# Remodelling a Two-Helix Face Against a Bacillales AHSA1-Type Domain

## The two sequences and the site

Target, an activator of Hsp90 ATPase homologue 1/2-like C-terminal domain-containing protein from Bacillales: MSDQSFVYVTYIATSPEKLWEALTSPEFTQKYFFGTKVQSDWQEGSEVKYFRGNGELDVFGEVLKSKPHEILTFTWNHVDDSEREKPTVVTFELKQFNETVKLTLLHENLKEDDFFERDDTFMGLNNGWPAIISNLKSLMETGETLTPMDI

Starting minibinder, 90 residues: GPSPAAQRLIPKIIRVMIILRQELKDISPALKELAELIKALEEAVASGGSSAEEALEKAKKTRKTLRERLDETRNRYRILSYQEVQLENQ

The predicted pose of the binder on its target:
Amino acid sequence: MSDQSFVYVTYIATSPEKLWEALTSPEFTQKYFFGTKVQSDWQEGSEVKYFRGNGELDVFGEVLKSKPHEILTFTWNHVDDSEREKPTVVTFELKQFNETVKLTLLHENLKEDDFFERDDTFMGLNNGWPAIISNLKSLMETGETLTPMDI
Amino acid sequence: GPSPAAQRLIPKIIRVMIILRQELKDISPALKELAELIKALEEAVASGGSSAEEALEKAKKTRKTLRERLDETRNRYRILSYQEVQLENQ
């Protein structure tokens, strides 16, 4: 089977500069990404690491493209998904329209088995991107994330 | 420091996190073994073994179920680890 992609598009009332900061700064990722803190210099070739709220490594990768406030591409490897033959690739693309930024998330090198739906969880679709990005939008527009996650 | 309510909740959350962490450790090698089984079944089907076709289909469905479980467990662990830290910092 050929590689597949997941695409999620939303519009956020913010500036490209603020949205870029939220995507790249642990102060912001910990709020909308359920406590997860990102660590990277965000230079092409640099490592990217996402740490769980308890400090454990969750995701790691390498920056492939970084054009501030416009596009960010990096590889994405879950520590608990070590059987995968090659990393997946995440791209955030930002395009400004007046006081709104169109955010496109593209997640590539997926397989058919990476696509699933679950009605009974907040996080249960395609690596949790809809929940994460919805939290990001709420944080940018209102200063607050959505309702705190239940256990 | 954490409130009295948080002090009662933190140990319960940690116990669930331990269980979920163990599930993560168990699912990954199960997926590796299943990948080997699927490869063997694909070879059997390619060699004209029609009886292996049903087994192959079932094995692929099991792989999808385990991957869904892995994603769910990973996400729940992330959320619980966040909540545990928030309670500690009350």

No binding measurement stands behind this text: structures and effects alike are computed, and whether any design really binds is unknown.

The target site mixes greasy and charged ground. F33, F34, F116, F122, M123, P148, M149 and I151 offer hydrophobic surface. Acidic residues lie among them: E56, D58, D80, D81, E83, D113 and D114. R52 and R118 add positive charge.

The binder meets this site with two helices. In the starting model, helix 1 contributes R21, which pairs with D80, and L24. Helix 2 contributes most of the rest: R63 pairs with D113, E72 with R118 and R78 with D58, while Y77 reaches R52 and E56 and Y82 rests on F34 and G35. Each design below is compared with the incumbent, the best design so far.

## D26→E, R78→Y, Q83→R

With these three mutations, the design is expected to be a weaker binder, so the incumbent stays. In the incumbent, R78 on helix 2 lies against F33 and F34 and pairs with D58, while D26 and Q83 have no lasting target contact. The variant's modelled pose is too uncertain to show what replaces them. The three changes came together, so none can be singled out.

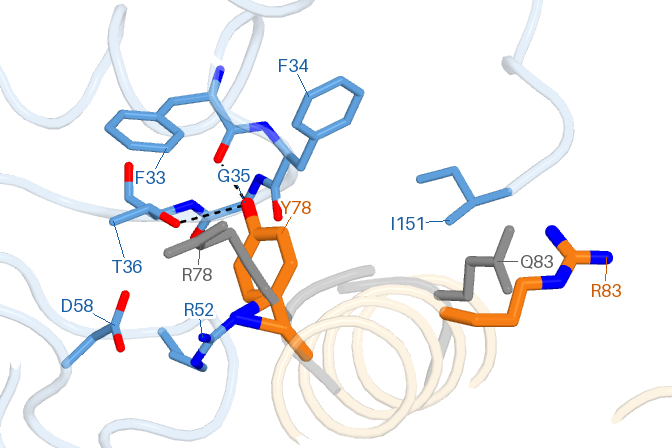
Close-up of R78→Y and Q83→R, with old side chains gray, new ones orange and target residues blue, including F33, F34, R52 and D58. In every panel, a dashed line is a polar contact in that particular model; the text goes by what most predictions agree on, which may be fewer bonds.

## P29→A, V85→T

This pair is predicted to be neutral, and the incumbent is kept. Position 29, on helix 1, touches nothing on the target before or after. Near the end of helix 2, V85 only grazes G53 and N54, whereas T85 rests on G53 and its side chain hydrogen-bonds to that residue's backbone. Elsewhere, R21 loses its salt bridge with D80. The small polar gain may be offset by that lost charge pair.

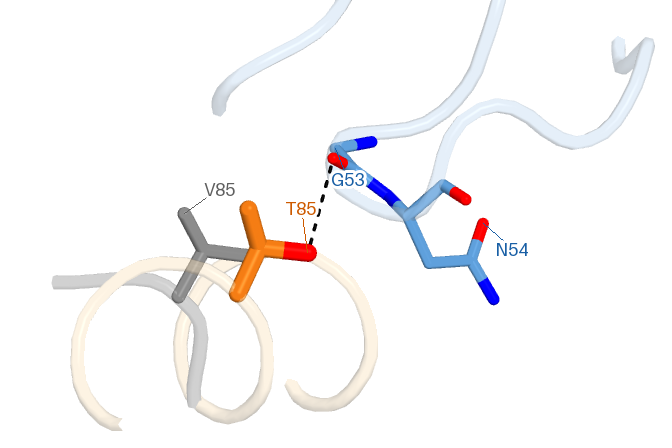
Close-up of V85→T beside target residues G53 and N54.

## R67→N, Y82→T

The two helix 2 mutations make a design predicted to be strongly deleterious; the incumbent holds. R67 lies along D113, and Y82 covers F34 and G35. No reliable pose emerges for the variant, so its new contacts are unknown. Threonine is small and has no ring, so it probably covers F34 less well, but the loss of R67 could matter as much.

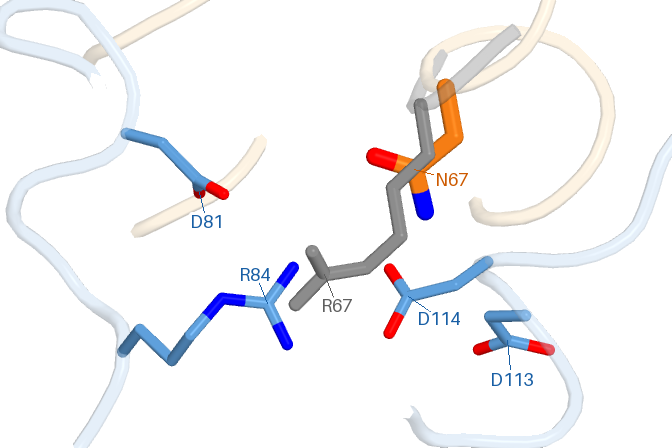
Close-up of R67→N, the variant laid onto the earlier design's pose, near target residues D81, R84, D113 and D114.

## P29→R, Q83→L, V85→A

Carrying these three mutations, the design is expected to be a weaker binder, and the incumbent is unchanged. P29 and Q83 make no steady contact in the incumbent, and V85 makes only a slight one with G53 and N54. Alanine is smaller than valine and probably offers that edge even less. The variant's pose is not trustworthy, however, and the blame cannot be divided.

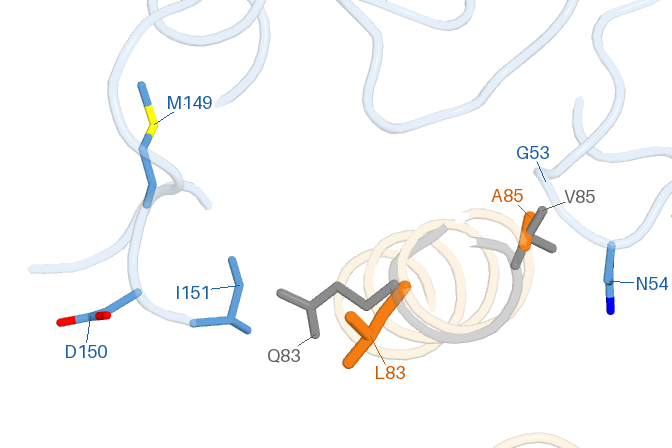
Close-up of Q83→L and V85→A near target residues G53, N54, M149, D150 and I151.

## R78→Y, Y82→W

This double mutant is expected to be a far stronger binder and becomes the incumbent. Y78 gives up the salt bridge with D58 but hydrogen-bonds to it, and still rests on F34. W82 now reaches F34, F122, N135, L146, T147 and P148, and its side chain hydrogen-bonds to the backbone of L146.

The binder also shifts. R21 settles on R52, K25 pairs with E56 and S28 meets D80, while R67 leaves D113 and Y77 leaves E56. Tryptophan's large aromatic surface plausibly suits this greasy pocket. R78→Y also appeared in the first, weaker design, so it does not guarantee a gain by itself.

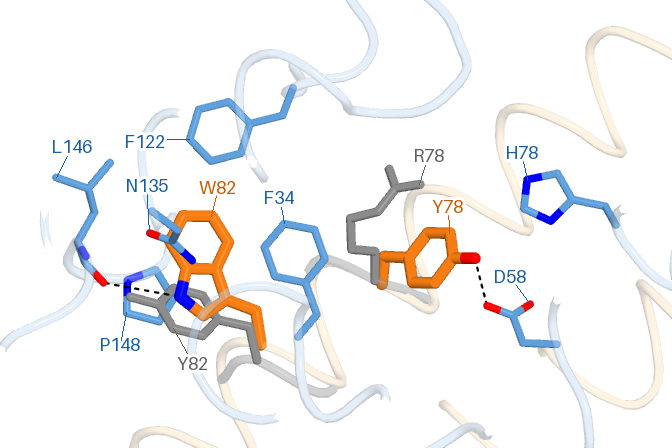
Close-up of R78→Y and Y82→W, the old binder laid onto the new pose, with target residues F34, D58, H78, F122, N135, L146 and P148.

## E68→F, D71→F

Two phenylalanines on helix 2 are predicted to be strongly deleterious together, and the incumbent remains. E68 has no steady partner, while F68 covers F116 and R118. Position 71 rests on F116 with either side chain. Y77 regains a hydrogen bond to E56, but R21 leaves R52, K25 loses its salt bridge with E56 and S28 loses a hydrogen bond to S82. The added greasy contact probably does not repay those polar losses.

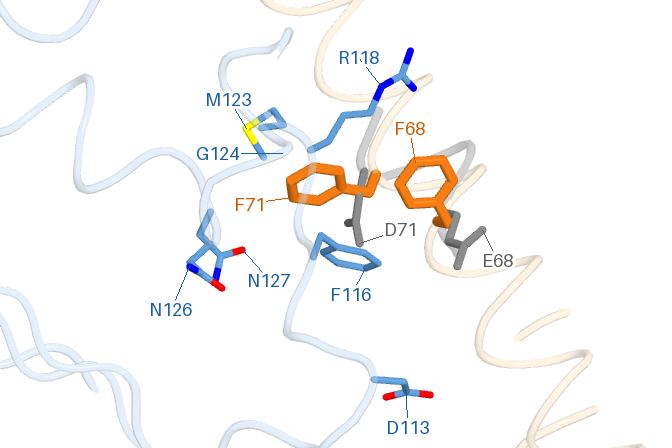
Close-up of E68→F and D71→F around target residues F116, R118 and M123.

## A35→N, K64→F

Here the design is expected to be a far weaker binder, leaving the incumbent in place. On helix 1, A35 sits against E83, and N35 merely brushes it. Position 64, on helix 2, has no lasting contact in either form. K32 also loses S82, and W82 loses F122. These changes look modest beside the size of the predicted drop, which the contacts do not fully explain.

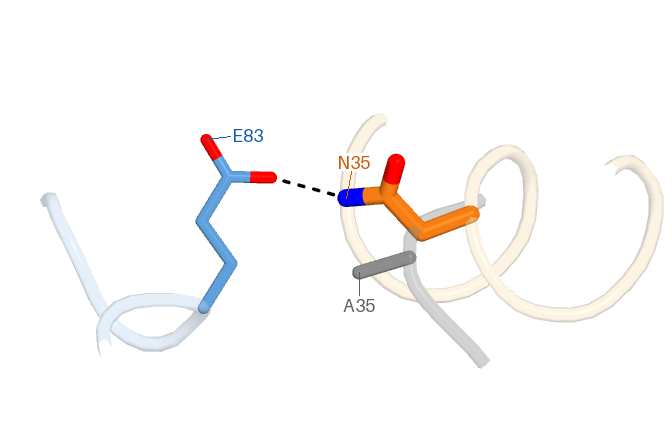
Close-up of A35→N beside target residue E83.

## L70→K, Q83→F

This pair is predicted to be strongly deleterious, so the incumbent is retained. Yet K70 makes contacts that L70 lacks: salt bridges with D81 and E83, and a side-chain hydrogen bond to the backbone of D80. F83 rests on P148, as Q83 does. S28 loses its hydrogen bonds to S82, but R67 gains D113. The contacts do not account for so large a loss, and the design shows that new salt bridges alone need not help.

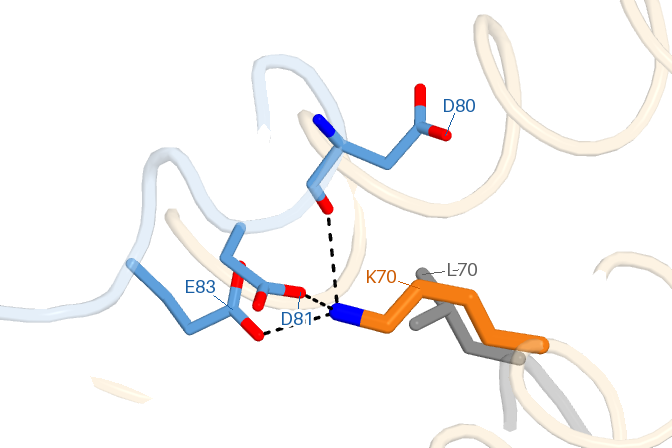
Close-up of L70→K near target residues D80, D81 and E83.

## K25→Y, S28→K, Y77→H

The triple mutant is expected to be a far weaker binder; the incumbent survives. In the incumbent, K25 pairs with E56, S28 hydrogen-bonds to D80 and S82, and Y77 lies against R52. The variant yields no dependable pose. Tyrosine lacks the positive charge that lysine presents to E56, a likely cost, though the other two mutations may share it.

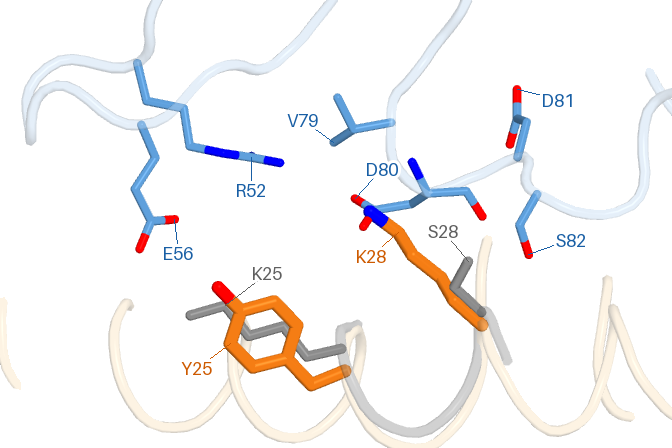
Close-up of K25→Y and S28→K, the variant laid onto the earlier design's pose, with target residues R52, E56, D80 and S82.

## I79→L, W82→L

Together, these leucines are predicted to be strongly deleterious, and the incumbent stands. I79 touches I151, while W82 spans F34, F122, N135, L146, T147 and P148. The variant's placement is too uncertain to compare contact by contact. Leucine is greasy but smaller than tryptophan and not aromatic, so it probably fills the pocket less well. The change at I79 may contribute too.

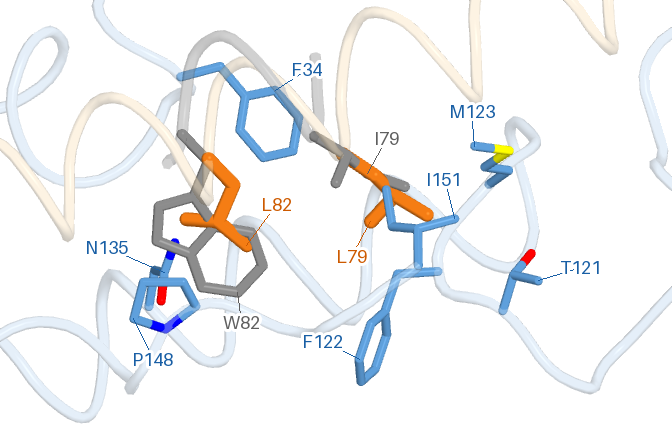
Close-up of I79→L and W82→L near target residues F34, F122, P148 and I151.

## R21→K, Y78→V

With this pair the design is expected to be a weaker binder, and the incumbent is not replaced. K21 keeps the salt bridge with E56 but loses the one with D80, along with contact against R52. V78 touches R52 instead of F34 and D58. The pose moves: K64 and R67 approach D113, while K25 loses E56 and S28 leaves D80. Valine has neither tyrosine's ring nor its hydroxyl, which may explain part of the loss.

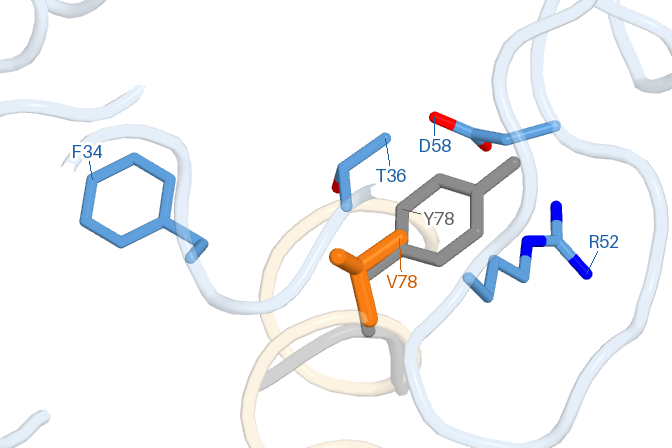
Close-up of Y78→V, the old binder laid onto the new pose, with target residues F34, T36, R52 and D58.

## R63→H, V85→F

These two helix 2 mutations are predicted to be beneficial, and the design becomes the incumbent. R63 has no steady contact by this stage, whereas H63 sits against E83 and hydrogen-bonds to it. V85 skims Q30, F34 and G35; F85 rests firmly on Q30, K31 and G35. K32 also reaches E83, and R67 exchanges its salt bridge with E83 for contact with D113. Phenylalanine's greater size likely helps at this edge, but the share owed to H63 is unknown.

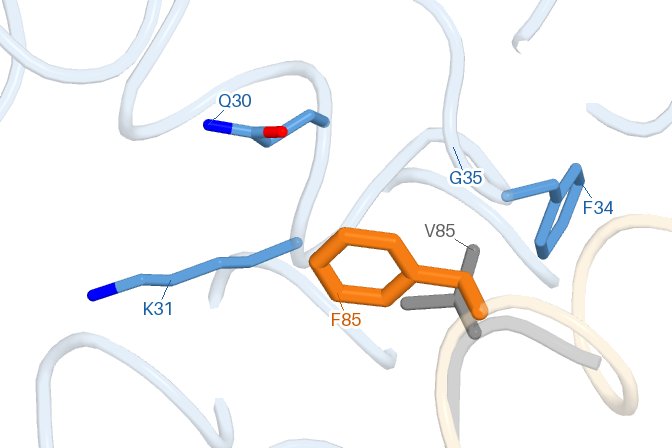
Close-up of V85→F with target residues Q30, K31, F34 and G35.

## Y77→I, Y78→F

This pair is expected to give a far weaker binder, and the incumbent persists. I77 still touches R52, as Y77 does. F78 covers F33 and F34 but loses the hydrogen bonds to D58 and H78. R67 and E72 gain salt bridges with E83 and R118, while R21 loses D80 and K25 loses E56. Phenylalanine has no hydroxyl with which to satisfy D58, a probable part of the cost.

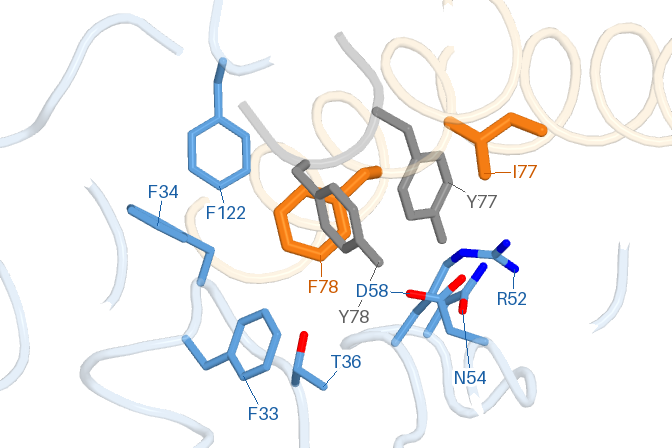
Close-up of Y77→I and Y78→F near target residues F33, F34, R52 and D58.

## L70→S, Y78→F

Again the design is predicted to be strongly deleterious, and the incumbent is unmoved. L70 only skims D80 and D81, and S70 touches nothing steadily. F78 reaches F34, R52 and F122 but again lacks the hydrogen bonds to D58 and H78. Y77 gains hydrogen bonds to N54 and E56, yet K25 loses E56 and S28 leaves D80. The missing hydroxyl is a plausible factor here too, though L70→S is not separated from it.

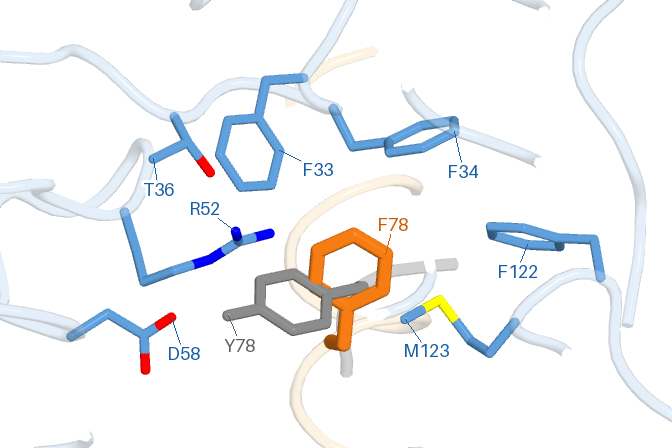
Close-up of Y78→F near target residues F34, R52, D58 and F122.

## A30→K, D71→L, Q86→K

This triple mutant is predicted to be beneficial and replaces the incumbent. K30, on helix 1, touches the target no more than A30 does. L71 extends the contact with F116 to D114 and N126. K86 keeps the hydrogen bond to T145 and the contact with P148, but loses the bond to the backbone of L146. R67 now pairs with D81 and E72 with R118, while S28 loses a backbone hydrogen bond to S82. Greasy leucine probably suits F116 better than charged aspartate, but no single mutation is isolated.

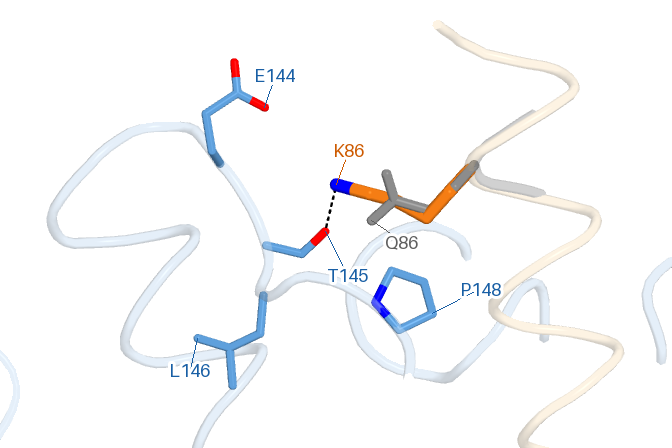
Close-up of Q86→K near target residues E144, T145, L146 and P148.

## The final design

The last design is the overall best, and is expected to be a far stronger binder than the starting one.

Final minibinder: GPSPAAQRLIPKIIRVMIILRQELKDISPKLKELAELIKALEEAVASGGSSAEEALEKAKKTHKTLRERLLETRNRYYILSWQEFKLENQ

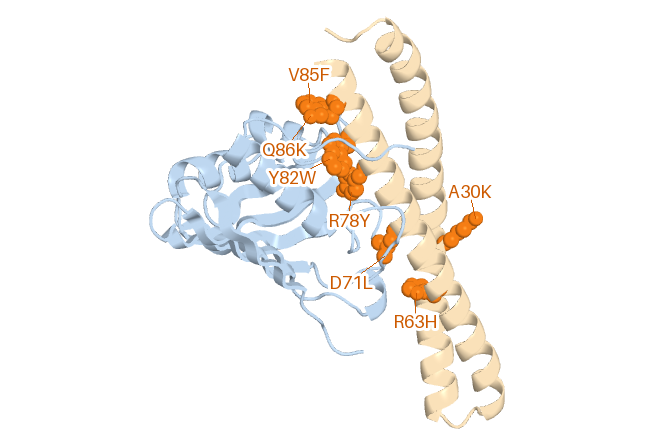
The whole final complex, target pale blue and binder pale orange, with the side chains that differ from the start as orange spheres.

## What this target wants from a binder

The predictions favor a broad aromatic anchor at position 82, over F34, F122, L146 and P148. Tryptophan appears in every improved design, while threonine and leucine appear in far weaker ones, always alongside another mutation. Position 78 favors tyrosine once W82 is present, because it combines a ring for F34 with a hydroxyl for D58; valine and phenylalanine both accompany losses.

At the edge, position 85 seems to reward size: phenylalanine accompanies a gain, threonine is neutral and alanine sits in a weaker design. Leucine at 71 suits F116 in the final model. Phenylalanine there came with a large loss, but E68→F was present too.

Around the acidic patch, the predictions favor keeping R21, K25 and R67 as positive partners, S28 as a small polar one, and H63 beside E83. Y77 is also best left alone, since both replacements fall in far weaker designs. So do both polar replacements of L70, even though leucine hardly meets the target.

What to avoid, then, is shrinking the aromatic anchors, removing the hydroxyl at 78, or counting new contacts as proof of improvement. Most mutations were tested in company, so these remain computed preferences, not established rules.